# Designing a binder for a MarR family regulator, one variant at a time

The target is a DNA-binding MarR family transcriptional regulator from Bacillaceae.

Target sequence: MEERIGAEIATLIREINAGINQQMRNRFKDNVLTPPQMMIMFMLAKEKYLKVSEISKKMSLANSTVSGIIDRLEKQGFVERVRSEEDKRVVYVRAATHMEEMHQDYHQSVTNFLAALTDDISKEEVTSIISGLHKLKKLVQRSEHEKKGD

Starting minibinder: SEEEEREEFLRRLDILADIFANMLDMFEDFRDDDDDDDDDDDDGFAIYFAMFFLFLMFEELEDLYDEFSERFPGEEPDERYAEAVRRYFSAQ

The two are predicted to dock like this:
């Protein structure tokens, strides 16, 4: 009984996430990042400025390969090259201001999609869905505390 | 040939799994930083983007693995894929 319930919950979560992901992929398909591009943007989210050589070392890729990936990111408006004033041979890479706009667009798109879903159902059904999600969230949080505490 | 095609799939999987493992390593280090007392929202913003890119990369890895499994049925999961899945859901 409980094993079937756990499997059902896991499947529902997976299917809901896949549905949301599909909508976000379709909405942002002209801005699709390749895996190496995602890695670079992840590094720049943590580190404000990185040299190409530092990125190359962390990715285990040749400098020329990384420089080409950065060229494409710069053309798309995701990153900027900044030359050091102290040594103009040194070029840093940083995330462009456009990344903040992309993050806000993503969150707004997810919110708008979910809001549109609720337009077609009753307030009672919306309340039931939200209540169920809160209960699951609380159970997960309780389990996390017990694992860390023990 | 079929063997050459199989080796190319495994090479692509290796590359993606390595990238994803590096992202997981950096994310785990990033999350362990306890500078949440800062009134500047930049740290919360950086973690949000980190989660977003982890999500996109996991989807790419999962899609490639599904493609491999469909092409070469009956083969056991690559240990790097299985480990990436475990680590990703632990990071949630």
């Amino acid at each position: 009984m409980e094993e079937r319930i756990g499997a059902e919950i896991a499947t529902l979560i997976r299917e809901i996430n896949a549905g949301i992901n599909q909508q976000m992929r379709n909405r942002f398909k002209d801005n699709v990042l390749t895996p190496p591009q995602m890695m670079i943007m992840f590094m720049l989210a943590k580190e404000k400025y990185l040299k190409v050589s530092e990125i190359s070392k962390k990715m285990s890729l040749a400098n020329s390969t990384v420089s080409g990936i950065i060229d494409r990111l710069e053309k798309q408006g995701f990153v900027e090259r900044v030359r050091s004033e102290e040594d103009k041979r040194v070029v840093y890479v940083r995330a462009a201001t456009h990344m903040e706009e992309m993050h806000q667009d993503y969150h707004q798109s997810v919110t708008n999609f979910l809001a549109a879903l609720t337009d077609d159902i009753s307030k009672e059904e919306v309340t039931s869905i939200i209540s169920g999600l809160h209960k699951l969230k609380k159970l997960v949080q309780r389990s996390e505390h017990e694992k860390k505490g023990d | 040939s079929e063997e050459e095609e199989r080796e190319e799939f495994l090479r692509r999987l290796d590359i993606l799994a390595d990238i994803f493992a590096n992202m997981l390593d950096m994310f785990e280090d990033f999350r362990d930083d306890d500078d949440d007392d800062d009134d500047d929202d930049d740290d919360g913003f950086a973690i949000y983007f980190a989660m977003f890119f982890l999500f996109l990369m996991f989807e790419e890895l999962e899609d490639l693995y599904d493609e491999f499994s469909e092409r070469f049925p009956g083969e056991e999961p690559d240990e790097r894929y299985a480990e990436a899945v475990r680590r990703y859901f632990s990071a949630q």

Every structure and every binding outcome described here is computed by a model, and none has been measured in an experiment.

## Helix 1 and its neighbor across the interface

What happens if the binder's first helix takes M23L while its second takes E59D? Predicted binding is weaker, so the starting design remains the baseline. There, Met23 rests against the target's Met39 and Phe42, and Glu59 forms a salt bridge with the target's Arg25. The model finds no reliable placement for the variant, so its new contacts can't be read. Both swaps keep the general character of the side chain, and the old contacts alone don't explain the drop or say which swap matters more.

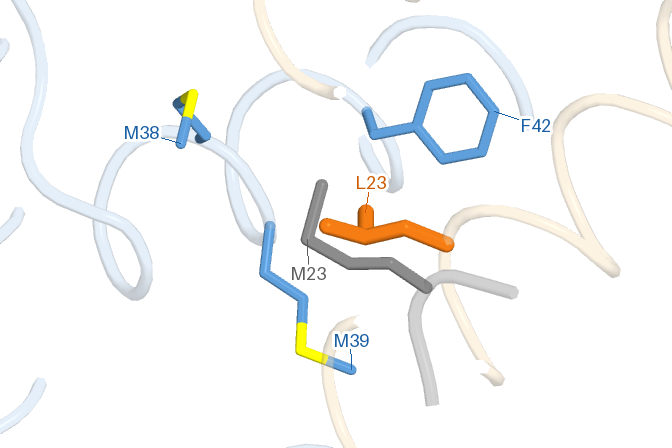
The M23L swap, with the old side chain in gray, the new one in orange and the target's Met38, Met39 and Phe42 in blue. Each close-up shows one of several predicted models, with close polar atoms joined by dashes; the text counts only contacts that most of the models share.

Does the acid at position 29, further along helix 1, matter? D29S is predicted to be neutral, and the baseline stays as it was. Asp29 makes only slight contact with the target's Lys46, and Ser29 does much the same. The swap removes a negative charge near a lysine, but the original contact was probably too slight for that to count.

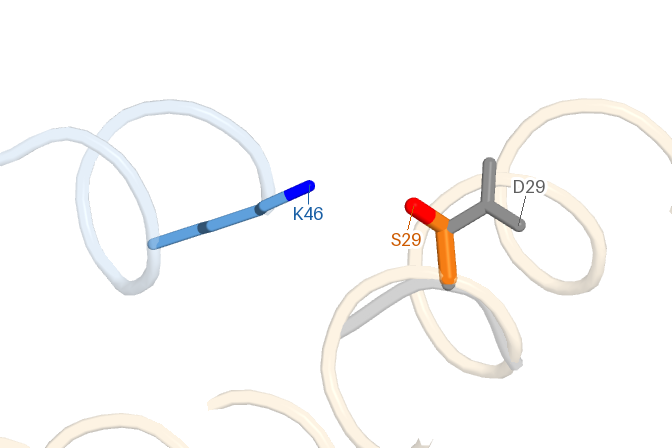
The D29S swap near the target's Lys46, with the old binder laid onto the new pose.

## The aromatic stretch of helix 2

Can two phenylalanines in helix 2 give way to a flexible side chain and a charged one, through F49M and F52R? This variant ranks lower by the model, and neither swap is kept. In the baseline, Phe49 sits against the target's His103 and Phe52 against its Tyr106. With the swaps, no dependable pose emerges. Arg52 puts a charge where an aromatic ring had been, which may be part of the trouble, though the pair can't be separated.

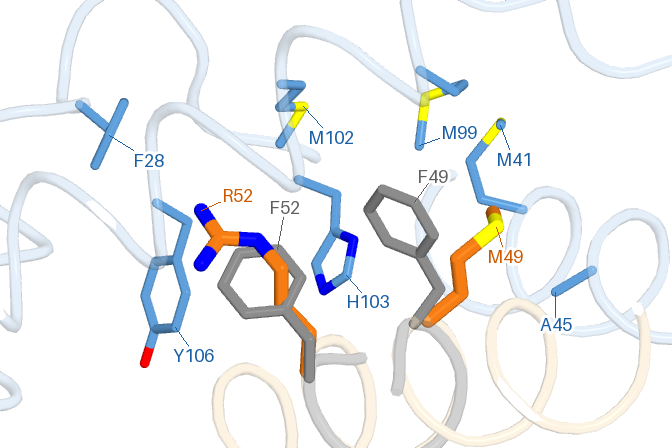
The F52R and F49M swaps laid onto the earlier design's pose, with the target's Phe28, Met41, Ala45, Met99, Met102, His103 and Tyr106.

What if position 52 stays nonpolar but loses its ring, with F52L, while helix 1 takes I19M? The variant is less likely to bind, by the model, and the baseline holds. Ile19 touches the target's Met39, and Phe52 covers Tyr106. The new arrangement can't be placed with confidence. Leucine can't offer Tyr106 an aromatic partner, which may contribute, but I19M came along too and its share is unknown.

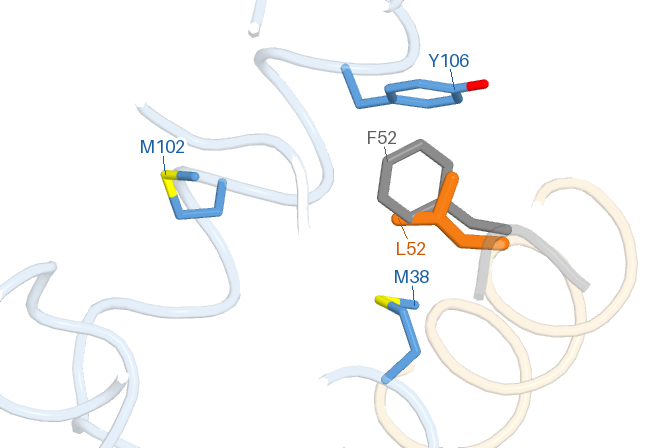
The F52L swap, with the target's Met38, Met102 and Tyr106.

How much does the side chain at position 53 do? One variant removes it with F53G and also makes N22L in helix 1. Predicted binding is reduced, and both swaps are dropped. Phe53 had reached the target's Leu33, Met38, Met41 and Phe42, while Asn22 lay against Met39. Glycine has no side chain to fill that nonpolar region, a plausible reason for the loss, although N22L may also play a part. The model gives no trustworthy pose to settle it.

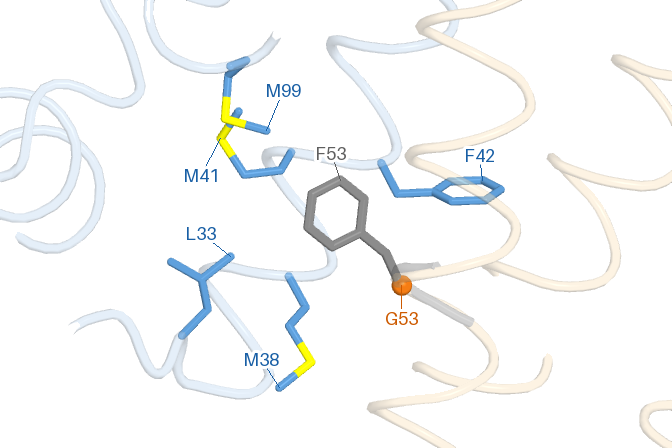
The F53G swap laid onto the earlier design's pose, with the target's Leu33, Met38, Met41, Phe42 and Met99.

Will this stretch accept more polar chemistry, in the form of F49Q and L54K? The pair is predicted to be deleterious, and the baseline is unchanged. Phe49 had met the target's His103, and Leu54 had only grazed Phe42. The variant's own contacts are unclear. Lys54 brings a charge close to a nonpolar ring, which may be unfavorable, but F49Q could be equally responsible.

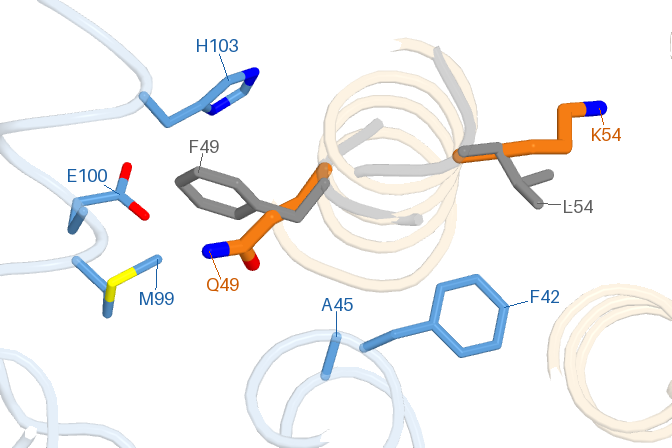
The F49Q and L54K swaps laid onto the earlier design's pose, with the target's Phe42, Ala45, Met99, Glu100 and His103.

Does the shape of a nonpolar side chain matter at position 56, where L56I simply moves a branch? Predicted binding is unchanged, and the baseline keeps its leucine. Leu56 leans on the target's Met38, whereas Ile56 meets Val32 instead, and Phe49 picks up contact with Met102. One nonpolar contact replaces another, which fits the even result.

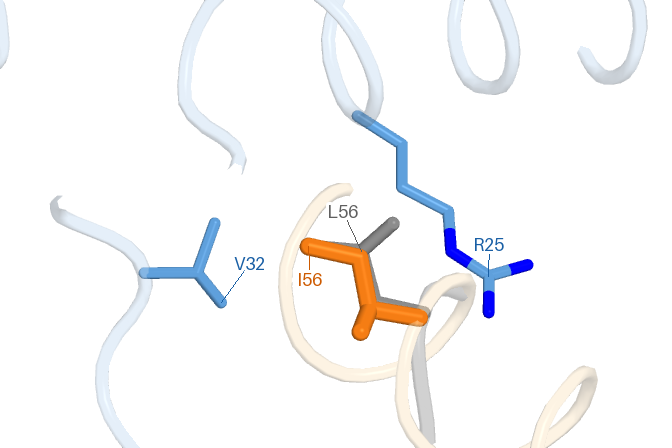
The L56I swap near the target's Arg25 and Val32, with the old binder laid onto the new pose.

Could smaller or more flexible side chains serve at two of the phenylalanine positions, as F49S and F53M? The variant ranks lower in the model's estimate and isn't adopted. It gives up Phe49 beside the target's His103 and Phe53 among Leu33, Met38, Met41 and Phe42, with no clear pose to show what replaces them. Met53 is still nonpolar but lacks a ring, so a need for aromatic character there is one possible reading. F49S clouds it.

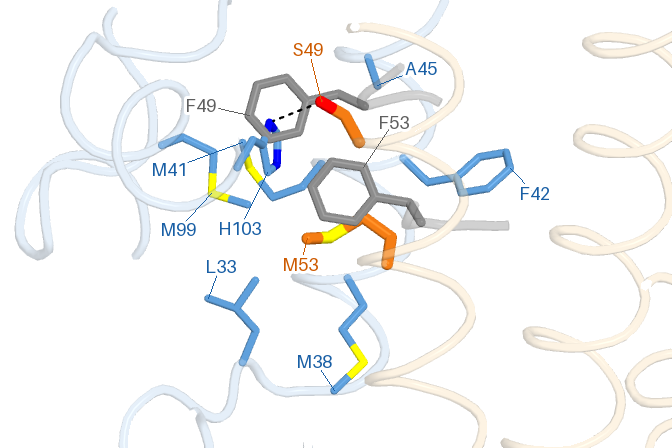
The F53M and F49S swaps, with the target's Leu33, Met38, Met41, Phe42, Ala45, Met99 and His103.

## The middle and far end of helix 2

What do longer nonpolar side chains do at positions 50 and 60, through A50M and E60M? Predicted binding is stronger, and both swaps carry forward into a new baseline. Ala50 touched only the target's Phe42, while Met50 also reaches Ala45 and Lys46. Glu60 had slight contact with Met38, and Met60 now sits against Pro35. Met26 gains Lys46 as Phe27 loses Phe42. The extra nonpolar surface likely helps, though the two swaps weren't tested apart.

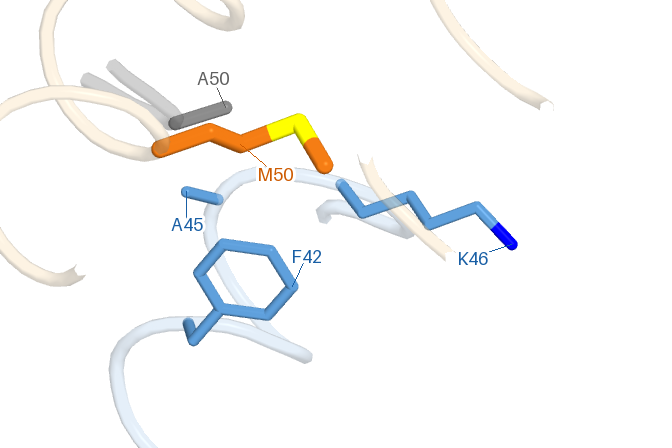
The A50M swap, with the target's Phe42, Ala45 and Lys46.

Would an aromatic ring suit position 50 better than the new methionine? A variant tries M50Y, together with N22V in helix 1. It is less likely to bind, by the model, so Met50 and Asn22 stay. Tyr50 keeps the target's Phe42 and Ala45 and adds Met99, but gives up Lys46. Val22 sits more firmly on Met39 than Asn22 did. Elsewhere, Phe53 loses Met41 and Tyr48 loses His103, while several other contacts appear. This mixed ledger doesn't explain the decline.

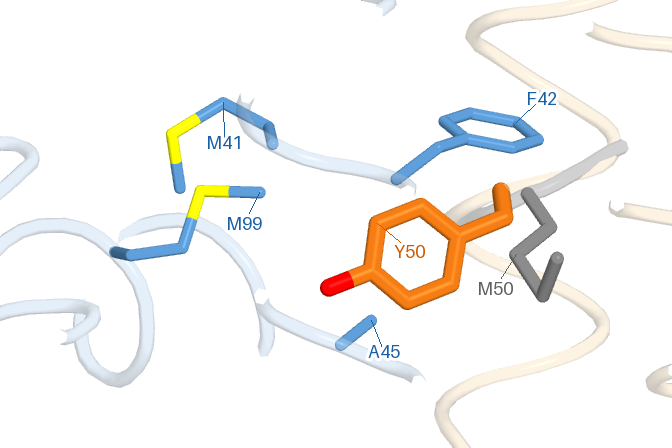
The M50Y swap near the target's Met41, Phe42, Ala45 and Met99, with the old binder laid onto the new pose.

Can tyrosine stand in at two nonpolar positions at once, with M23Y and F52Y? Predicted binding is far weaker, and the baseline stands. Met23 had been against the target's Met39 and Phe42, and Phe52, in this baseline, against Met24, Phe28 and Met102. No pose for the variant can be trusted. Tyrosine adds a polar hydroxyl in mostly nonpolar surroundings, a possible cost at either position, but the blame can't be divided.

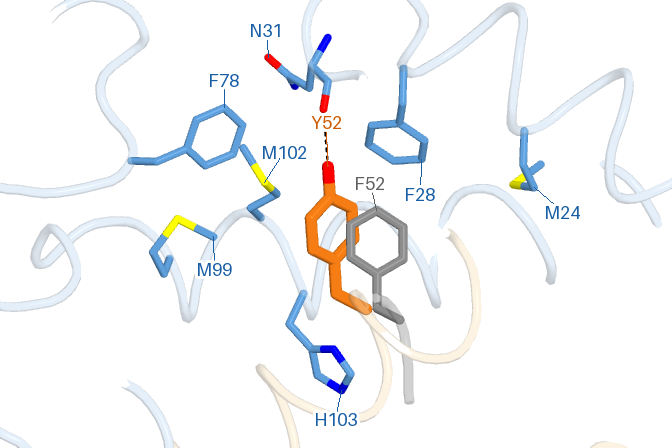
The F52Y swap, with the target's Met24, Phe28, Asn31, Phe78, Met99, Met102 and His103.

What if position 53 gets a larger ring, F53W, while position 59 trades its acid for an amide, E59N? Predicted binding is far stronger, and both swaps join the baseline. Trp53 keeps the target's Leu33, Met41, Phe42 and Met99, adds Met38, and forms a hydrogen bond with His103. Asn59 rests on Arg25, which Glu59 had only just touched. Tryptophan's larger aromatic surface, with a polar group in it, plausibly suits this spot, but E59N shares the credit.

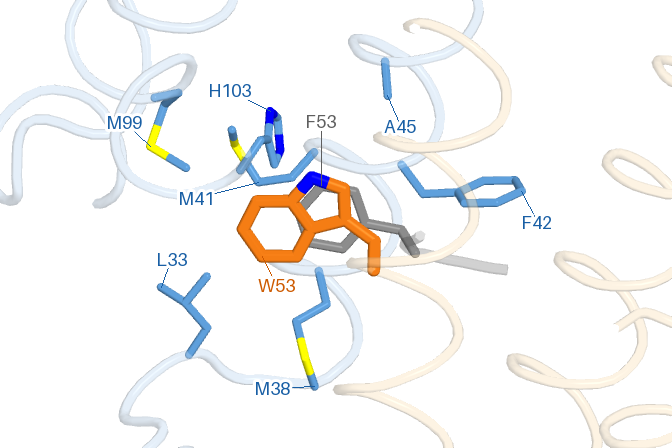
The F53W swap, with the target's Leu33, Met38, Met41, Phe42, Ala45, Met99 and His103.

Does position 49 need a side chain at all? F49G puts the question on its own. Predicted binding is improved, and Gly49 enters the baseline. Phe49's contact with the target's Ala45 and His103 shrinks to almost nothing. Meanwhile, Trp53 gains Phe78, the backbone of Asn59 hydrogen-bonds to Arg25, and Phe89 meets Arg14, although Asp66 loses its salt bridge with Arg25. Removing the bulky ring may let the neighbors settle better.

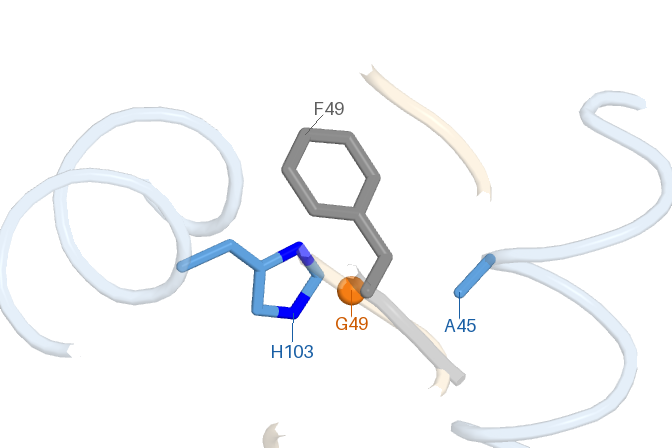
The F49G swap, with the target's Ala45 and His103.

## Helix 3 and the start of helix 1

Is there room for a hydroxyl on the ring at position 89, in helix 3? F89Y is predicted to be neutral, so the baseline keeps phenylalanine. Tyr89 retains the target's Asn17, Ala18 and Asn21, along with the backbone hydrogen bond to Asn17, but loses Arg14. Phe45 gains Gln104. Since the ring and most of its contacts persist, an even result is reasonable.

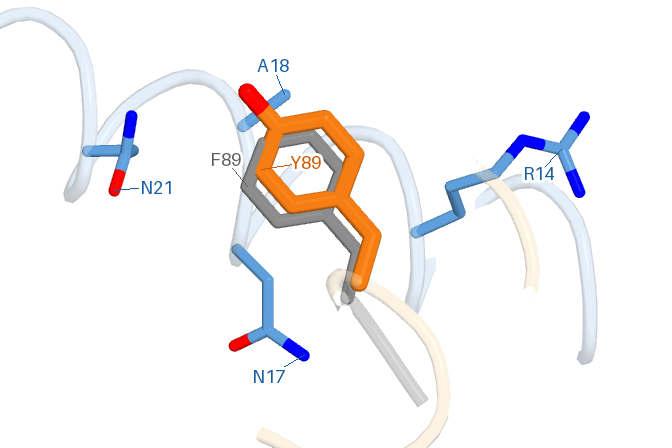
The F89Y swap, with the target's Arg14, Asn17, Ala18 and Asn21.

Can the side chains at the two ends of the interface be trimmed, using L16V in helix 1 and Y88T in helix 3? The variant ranks lower by the model, and neither swap is kept. Val16 hardly reaches the target's Pro35, which Leu16 had covered. Thr88 loses Tyr88's hydrogen bond to Asn21, and nearby Phe89 loses its backbone hydrogen bond to Asn17. The smaller side chains probably reach less of the target, but their effects can't be told apart.

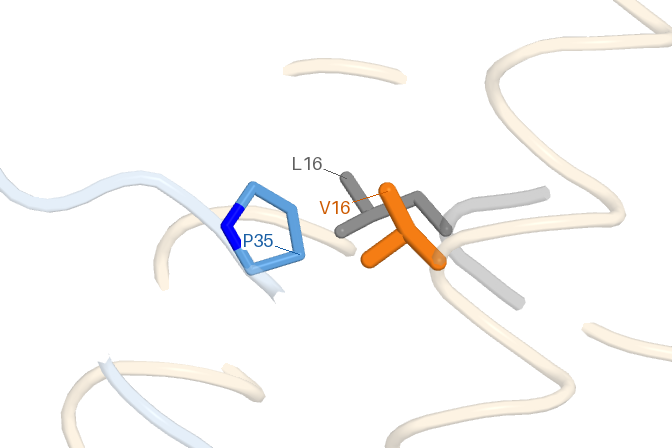
The L16V swap, with the target's Pro35.

## The complete interface

The best design overall is therefore the baseline reached with F49G, carrying A50M, E60M, F53W, E59N and F49G together. Its predicted binding is far stronger than the starting design's, and its modelled interface is confident.

Final design: SEEEEREEFLRRLDILADIFANMLDMFEDFRDDDDDDDDDDDDGFAIYGMMFWLFLMFNMLEDLYDEFSERFPGEEPDERYAEAVRRYFSAQ

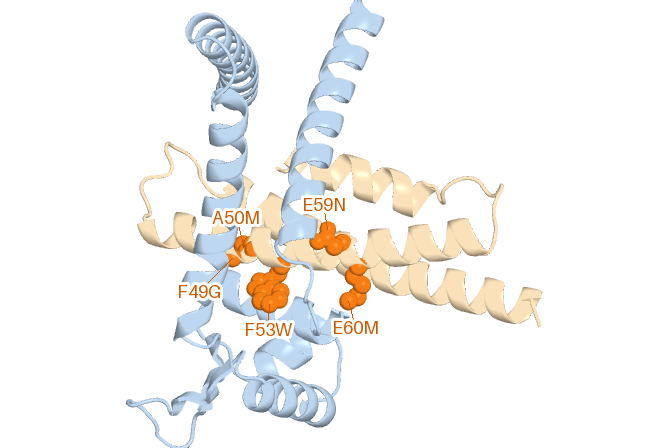
The whole final complex, with the target in pale blue, the binder in pale orange and the side chains that differ from the start as orange spheres.

## What this target wants from a binder

The predictions favor a nonpolar core built around the target's Pro35, Met38, Met39, Met41 and Phe42. From helix 1, Leu16, Ile19, Met23 and Met26 supply nonpolar side chains. From helix 2, Met50 and Met60 add reach, and Trp53 fills the center with a large ring that also hydrogen-bonds to His103. Phe52 and Phe55 cover the area around Phe28 and Tyr106. Every replacement tried for Phe52 came with a weaker prediction, though always alongside another swap, so keeping phenylalanine there is the cautious choice.

Around this core, polar partners appear to help. Asn59, Glu62 and Asp63 engage the target's Arg25, while Tyr88 and the backbone of Phe89 hydrogen-bond to Asn21 and Asn17. Position 89 seems to tolerate either phenylalanine or tyrosine.

The predictions advise against shrinking position 53 or putting charge at 52 or 54, with the caution that these swaps were only tested in pairs. Position 49 offers the clearest lesson, because F49G was tested alone: in the improved baseline, no side chain is predicted to be better than a large one. Filling every position isn't the goal, and a small residue beside a large, well-placed one can be the better choice.